A nanobody against a lactoylglutathione lyase-related protein, worked through one substitution at a time

The target is a putative enzyme related to lactoylglutathione lyase, from Roseateles, and the chain shown may be only one domain of it. The binder is a nanobody, a single antibody domain of 118 residues that reaches its target mainly through three loops, CDR1, CDR2 and CDR3. Both chains are numbered sequentially from the first residue shown. Every structure and every effect on binding described here is a computed estimate, plausible but never measured.

Target sequence: MLHSHGIAHVGLRVADLTLVSNFYELQVGLDALEKHDGCHIFSIGGGALLEIWSGGVASSTKKTPAQQSSRFSFAVGRLEPAMAWLLQQGVRPSSEIGDYLGTRWVHYQDPEGNTFGVVDKNGTR
Starting nanobody: QVQLVESGGGLVQPGGSLRLSCVASGFTISNNRFNWFRQAPGKEREFVAGVGSDSSSTYYADSVKGRFTVSRDDAKNTVYLQMNSLKPEDTGVYYCKRLQSTAFADLWGQGTQVTVSS

In the starting model, the nanobody sits on a patch built largely from two target helices, with Leu26 near the middle and target loops at the edges. From CDR1, the binder's Arg33 forms a salt bridge with the target's Asp31 and hydrogen-bonds to the backbone of Glu25, Gly29 and Leu30, while Asn35 hydrogen-bonds to the backbone of Leu26. From CDR2, Ser57 hydrogen-bonds to the target's Lys35, the backbone of Thr58 hydrogen-bonds to Asn22, and Tyr59 lies against Leu19, Asn22, Phe23, Leu26 and Gln27. From CDR3, Lys97 hydrogen-bonds to Gln88 and Gln89, Leu99 touches Leu26, Thr102 hydrogen-bonds to Asp31, and Asp106 rests against Trp85. The framework residues Phe37, Phe47 and Trp108 cover the glutamines at 27, 88 and 89. This design is the first current lead, and each variant below changes the lead of its moment.

Is the S57H substitution, in CDR2, likely to hurt the interaction with the target? Yes, it is predicted to hurt it badly. Ser57 is small and hydrogen-bonds to the target's Lys35. With histidine there, the model no longer settles on a trustworthy placement, so no new contacts can be read. Histidine's much larger ring may simply not fit a spot that held a small side chain. The lead keeps Ser57.

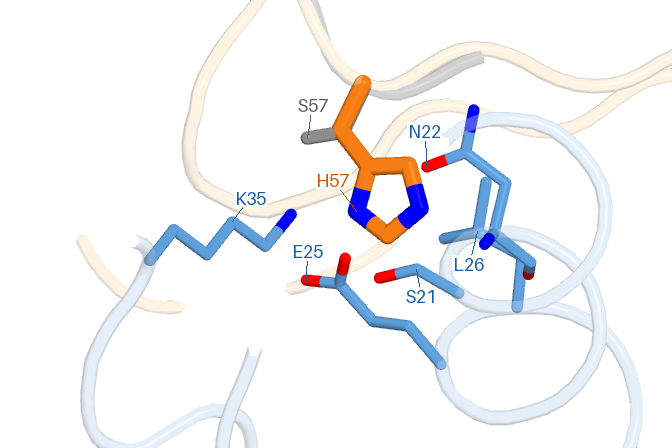
S57H laid onto the earlier design's pose, with the old side chain gray, the new one orange, and the target's Ser21, Asn22, Glu25, Leu26 and Lys35 blue. Only one of the repeated predictions is pictured each time, with dashes for its possible hydrogen bonds; the discussion ignores those that don't recur across predictions.

Does the variant carrying Y59R in CDR2 and S101V in CDR3 gain or lose affinity relative to the current lead? It is predicted to lose a great deal. Tyr59 covers five target residues and hydrogen-bonds to Gln27, whereas Ser101 only grazes Asp31. The variant has no reliable modelled pose. Arginine brings charge and no aromatic ring to a partly greasy surface, which may be the trouble, but the two substitutions came together and cannot be separated. Neither is kept.

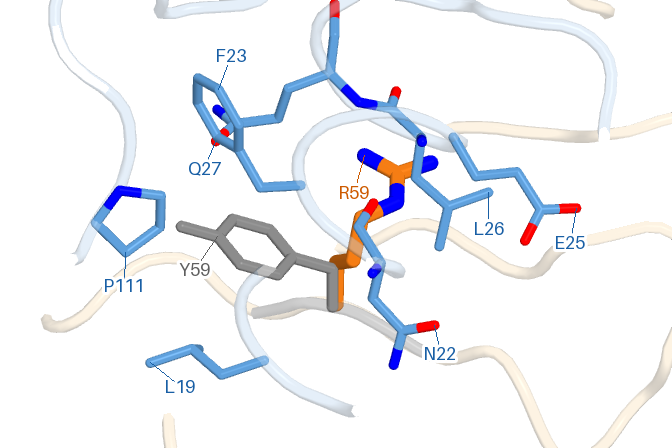
Y59R laid onto the earlier design's pose, with the target's Leu19, Asn22, Phe23, Glu25, Leu26, Gln27 and Pro111.

Is the S57T variant predicted to strengthen or weaken binding? It is predicted to strengthen it. Thr57 keeps the hydrogen bond to the target's Lys35 and adds contact with Leu26. Threonine is serine plus one methyl group, and that small greasy addition probably suits the leucine. S57T is carried forward into the current lead.

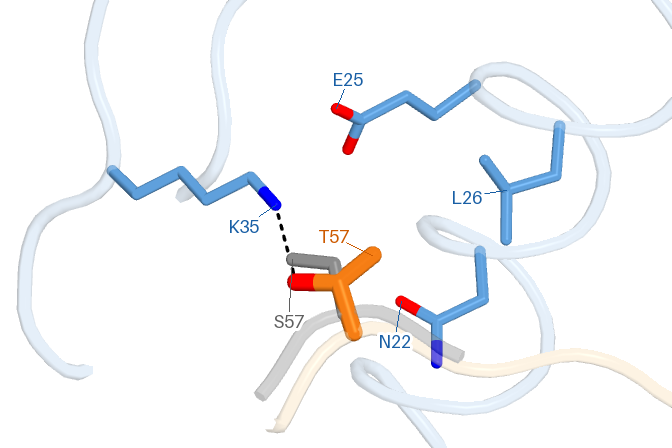
S57T beside the target's Asn22, Glu25, Leu26 and Lys35.

Does R33Y, in CDR1, make the binder bind better? No, it is expected to bind far worse. Arg33 holds the salt bridge to the target's Asp31, along with its hydrogen bonds to nearby backbone and its contact with Glu25 and Leu26. With tyrosine the model finds no dependable pose. Tyrosine is neutral and cannot replace the salt bridge, a likely reason for the loss. Arg33 stays.

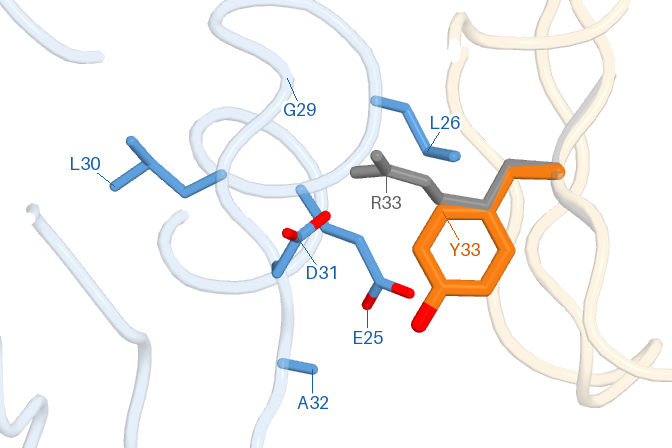
R33Y laid onto the earlier design's pose, with the target's Glu25, Leu26, Gly29, Leu30, Asp31 and Ala32.

Is D106Q, near the end of CDR3, likely to hurt the interaction? No, it is predicted to help. In the current lead, Asp106 hydrogen-bonds to the target's Trp85; Gln106 instead lies against that tryptophan. Elsewhere, the binder's Asn35 gains a hydrogen bond to Gln89 and Leu99 now touches Trp85, while Arg33 gives up its hydrogen bond to the backbone of Gly29. Glutamine is longer than aspartate and uncharged, which may suit a broad aromatic surface better. D106Q joins the lead.

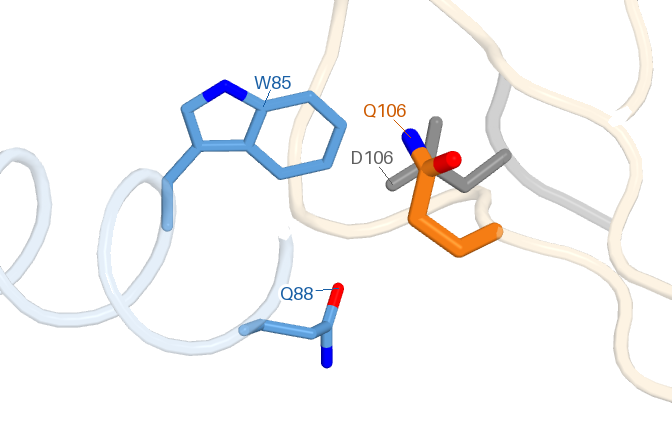
D106Q beside the target's Trp85 and Gln88.

Does the variant with T58V in CDR2 and T102K in CDR3 gain or lose affinity relative to the current lead? It is predicted to gain. The listed contacts do not show why: residue 58 hydrogen-bonds to Asn22 through its own backbone before and after, and residue 102 has no steady contact with the target in either model. Lysine's positive charge might favor the general neighborhood of Asp31, but that is only a guess, and the credit cannot be divided. Both substitutions are carried forward.

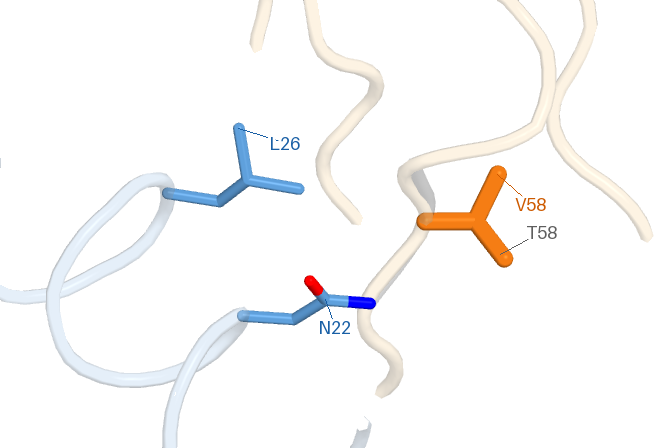
T58V beside the target's Asn22 and Leu26.

Is the variant with R33F in CDR1 and Y59D in CDR2 predicted to strengthen or weaken binding? It is predicted to weaken it greatly. In the lead, Arg33 pairs with the target's Asp31, and Tyr59 now reaches Pro111 as well as Leu19, Asn22, Phe23, Leu26 and Gln27. The changed binder has no credible placement. Phenylalanine removes a charge that has a partner, and aspartate puts a charge where a ring was covering greasy residues; either could be costly, and the pair does not say which matters more. Both are dropped.

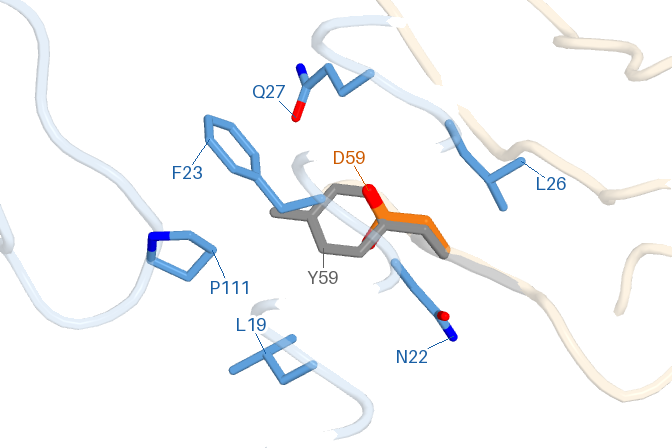
Y59D laid onto the earlier design's pose, with the target's Leu19, Asn22, Phe23, Leu26, Gln27 and Pro111.

Do R33K in CDR1 and G52L in CDR2 together make the binder bind better? No, binding is predicted to be far worse. Arg33 has its salt bridge and backbone hydrogen bonds, while Gly52 only skims Leu26. The model offers no pose worth reading for the variant. Lysine keeps the positive charge but has fewer groups for hydrogen bonding, and leucine adds bulk where there was none. Either might be responsible, so this is not a clean test of lysine. The lead is unchanged.

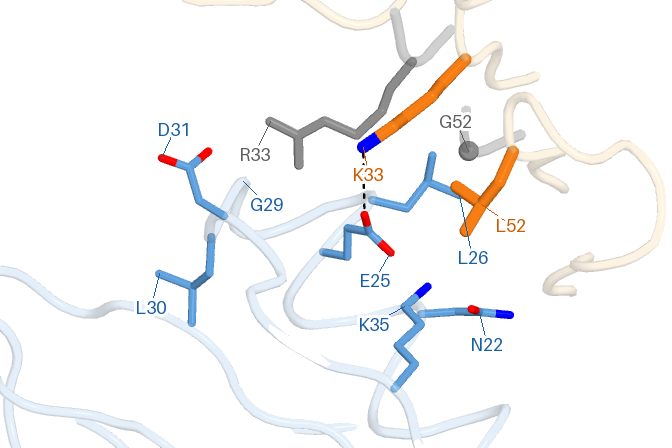
R33K and G52L with the target's Asn22, Glu25, Leu26, Gly29, Leu30, Asp31 and Lys35.

Is T57V likely to hurt the interaction? No, predicted binding stays about the same. Val57 still touches Leu26 but loses the hydrogen bond to the target's Lys35. Valine is close to threonine in size and shape, so the retained greasy contact may be enough to offset the missing bond. With no predicted gain, the lead keeps Thr57.

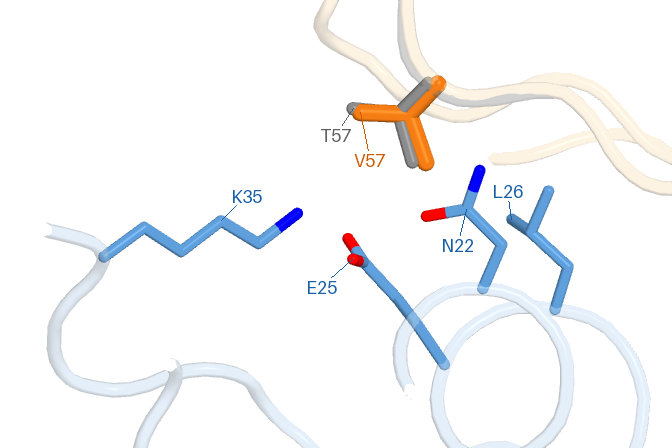
T57V beside the target's Asn22, Glu25, Leu26 and Lys35.

Does the variant with G50S and Y59D, both in CDR2, gain or lose affinity relative to the current lead? It is predicted to lose a great deal. Gly50 makes only slight contact with Leu26, while Tyr59 spans six target residues. No firm pose emerges for the variant. Aspartate is small and charged, a poor stand-in for a broad aromatic ring, though the added serine cannot be cleared of blame. Gly50 and Tyr59 both remain.

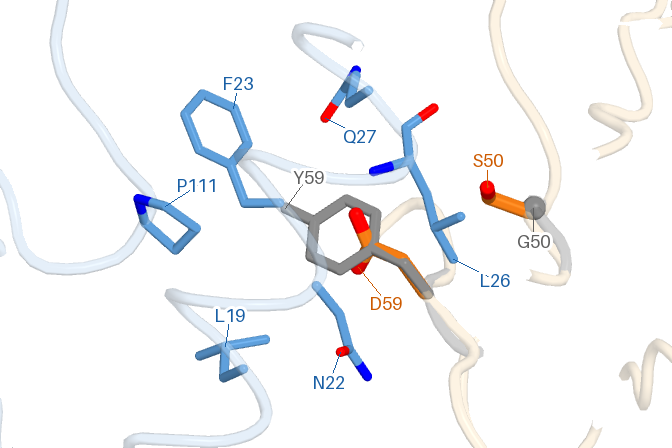
Y59D and G50S laid onto the earlier design's pose, with the target's Leu19, Asn22, Phe23, Leu26, Gln27 and Pro111.

Is the A105P variant, in CDR3, predicted to strengthen or weaken binding? It is predicted to weaken it, plainly though not drastically. Residue 105 has no steady contact with the target before or after. The losses are at its neighbors: the binder's Asn35 loses its hydrogen bond to Gln89, and Leu99 no longer touches Trp85. Proline restricts the backbone, so it may disturb how the loop presents its other residues. Ala105 stays.

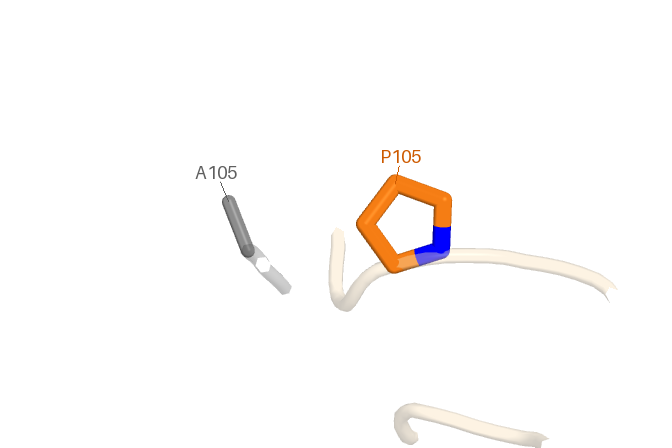
A105P, with the old binder laid onto the new pose and no target residue close enough to be drawn.

Does G50F, in CDR2, make the binder bind better? No, it is predicted to bind far worse. Gly50 has no side chain and lies just within reach of Leu26. Placing phenylalanine there leaves the model without a confident arrangement. A large ring probably needs room that this close-fitting spot lacks. Here the substitution stands alone, so the predicted loss belongs to it.

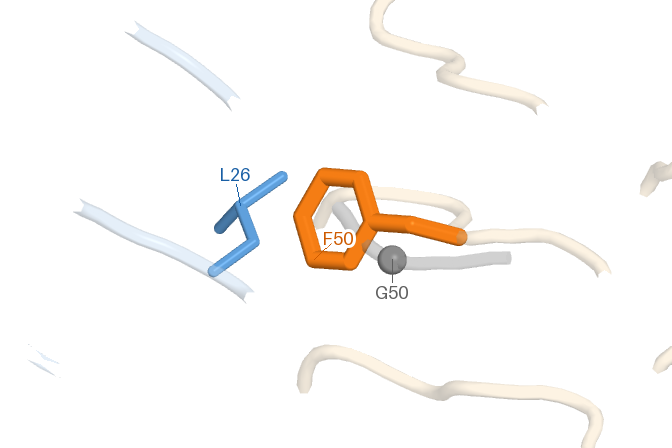
G50F beside the target's Leu26.

Is the variant with R33M in CDR1 and Y59N in CDR2 likely to hurt the interaction? Yes, severely, by prediction. It alters both the residue paired with Asp31 and the one covering Leu19, Phe23 and Pro111, and its pose cannot be trusted. Methionine has length but no charge, and asparagine is polar and much smaller than tyrosine, so both changes plausibly cost something. Their shares are unknown, and neither is adopted.

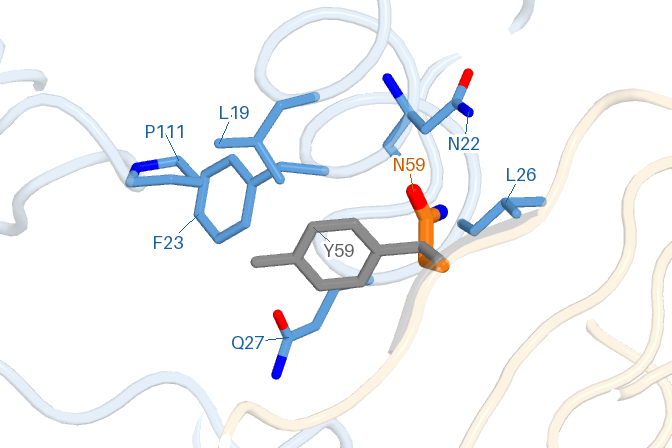
Y59N laid onto the earlier design's pose, with the target's Leu19, Asn22, Phe23, Leu26, Gln27 and Pro111.

Does the variant with Y59N in CDR2 and Q106L in CDR3 gain or lose affinity relative to the current lead? It is predicted to lose a great deal. This time the new contacts can be read. Asn59 still touches Asn22 and Leu26 and hydrogen-bonds to Gln27, but contact with Leu19, Phe23 and Pro111 is gone. Leu106 no longer holds on to Trp85, and the binder's Asn35 loses its hydrogen bond to Gln89. Asparagine's smaller size may explain the narrower coverage at 59, but this pair alone does not divide the blame. The lead stands.

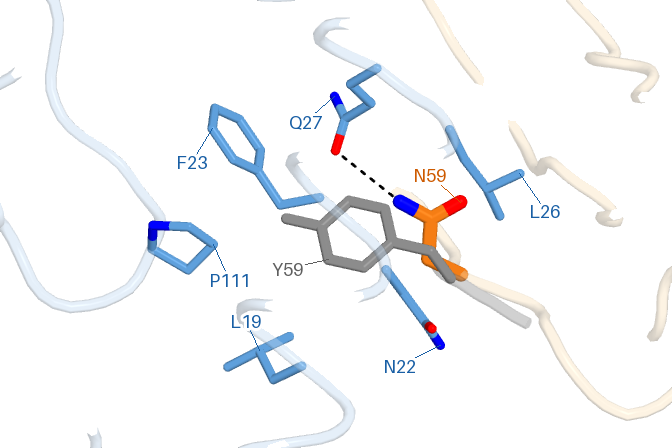
Y59N beside the target's Leu19, Asn22, Phe23, Leu26, Gln27 and Pro111.

Is the variant with V58H in CDR2 and K102Q in CDR3 predicted to strengthen or weaken binding? It is predicted to weaken it greatly. His58 keeps the backbone hydrogen bond to Asn22, and Gln102 comes only marginally near Asp31. The one listed loss is the hydrogen bond between the binder's Asn35 and Gln89, which seems too little to account for so large a drop. Histidine is bulkier and more polar than valine, and glutamine lacks lysine's charge, but the contacts leave the cause open. Val58 and Lys102 remain.

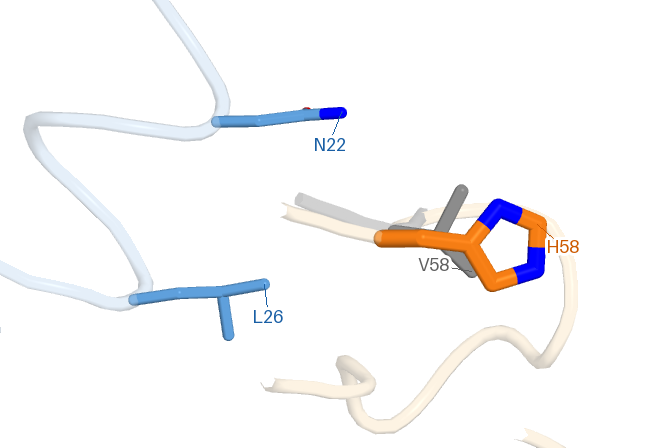
V58H beside the target's Asn22 and Leu26.

Does Y59N alone make the binder bind better? No, it is predicted to bind far worse. Asn59 again keeps Asn22, Leu26 and a hydrogen bond to Gln27 while losing Leu19, Phe23 and Pro111, and the binder's Asn35 again loses Gln89. With nothing else changed, the predicted loss can be assigned to this position. The hydrogen bond apparently does not make up for the aromatic surface that tyrosine provides. Tyr59 stays.

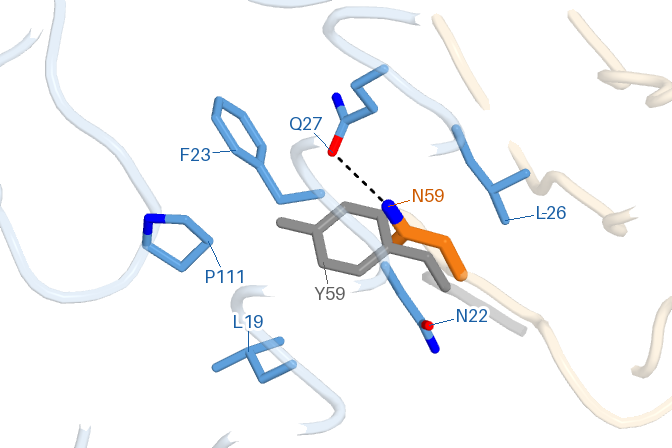
Y59N as the only substitution, beside the target's Leu19, Asn22, Phe23, Leu26, Gln27 and Pro111.

Is the variant with G50Y in CDR2 and L99Y in CDR3 likely to hurt the interaction? Yes, it is predicted to hurt it badly. Leu99 touches Leu26 and Trp85 in the lead, and Gly50 merely brushes Leu26. The variant gives no usable pose. Tyrosine at 50 adds a large ring where phenylalanine alone already fared poorly, so crowding there is a reasonable suspicion; what L99Y contributes is unknown. Both are set aside.

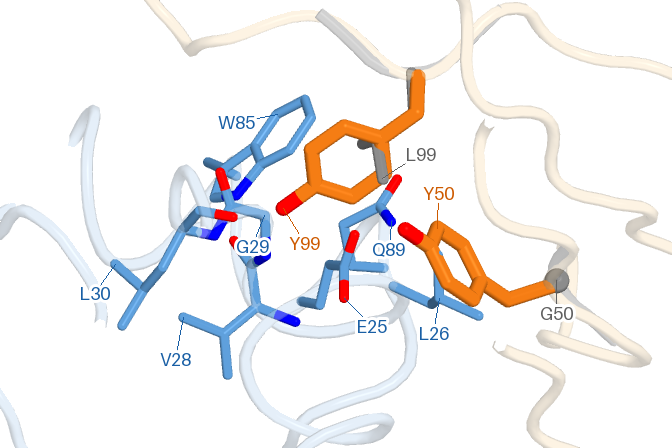
L99Y and G50Y laid onto the earlier design's pose, with the target's Glu25, Leu26, Val28, Gly29, Leu30, Trp85 and Gln89.

Does the variant with R33V in CDR1 and K102W in CDR3 gain or lose affinity relative to the current lead? It is predicted to lose a great deal. Arg33 has its salt bridge to Asp31, while Lys102 has no steady target contact. The model cannot place the variant with confidence. Valine is short and uncharged, so it cannot pair with Asp31, but the bulky tryptophan may also contribute. The lead keeps both original residues.

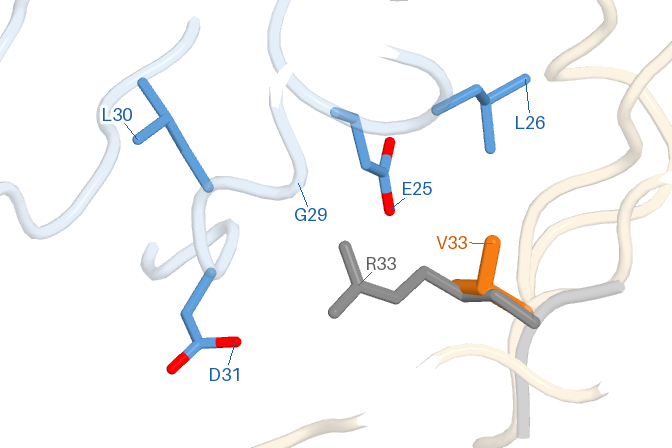
R33V beside the target's Glu25, Leu26, Gly29, Leu30 and Asp31.

The best design overall is therefore the lead that carries S57T, D106Q, T58V and T102K. It is predicted to bind far better than the starting nanobody, and its modelled interface is confident.

Final nanobody: QVQLVESGGGLVQPGGSLRLSCVASGFTISNNRFNWFRQAPGKEREFVAGVGSDSSTVYYADSVKGRFTVSRDDAKNTVYLQMNSLKPEDTGVYYCKRLQSKAFAQLWGQGTQVTVSS

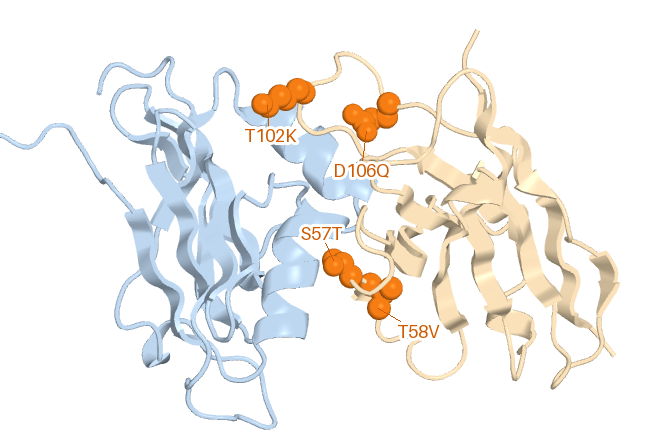
The whole final complex, with the target pale blue, the binder pale orange, and the side chains that differ from the start shown as orange spheres.

What does this target want from a binder? The predictions favor a broad aromatic side chain at position 59, where tyrosine covers Leu19, Asn22, Phe23, Leu26, Gln27 and Pro111. Asparagine alone is predicted to be costly there, and the variants with arginine or aspartate also fare badly, though always alongside another change. At position 33 they favor arginine, which pairs with the target's Asp31 and hydrogen-bonds to nearby backbone. Tyrosine alone fails there by prediction; phenylalanine, lysine, methionine and valine appear only in losing pairs, so the case against each is weaker.

Position 57 favors a small side chain with some greasy surface to meet Leu26. Threonine is predicted to beat serine, valine to match threonine, and histidine to be much too disruptive. Position 50 is best left as glycine: phenylalanine alone is predicted to be very harmful, and serine and tyrosine do no better in combination. At 106, glutamine against Trp85 is favored over aspartate, while leucine has been tried only together with a harmful change at 59.

Valine at 58 and lysine at 102 are favored as a pair, for reasons the contacts do not reveal. Proline at 105 is best avoided, a reminder that a residue without target contact can still matter through its neighbors. Leu99, which touches Leu26 and Trp85, has no clean test of its own. In short, the predictions favor keeping the aromatic cover at 59 and the charge pairing at 33, keeping CDR2 slim at 50 and 57, and making modest changes around them.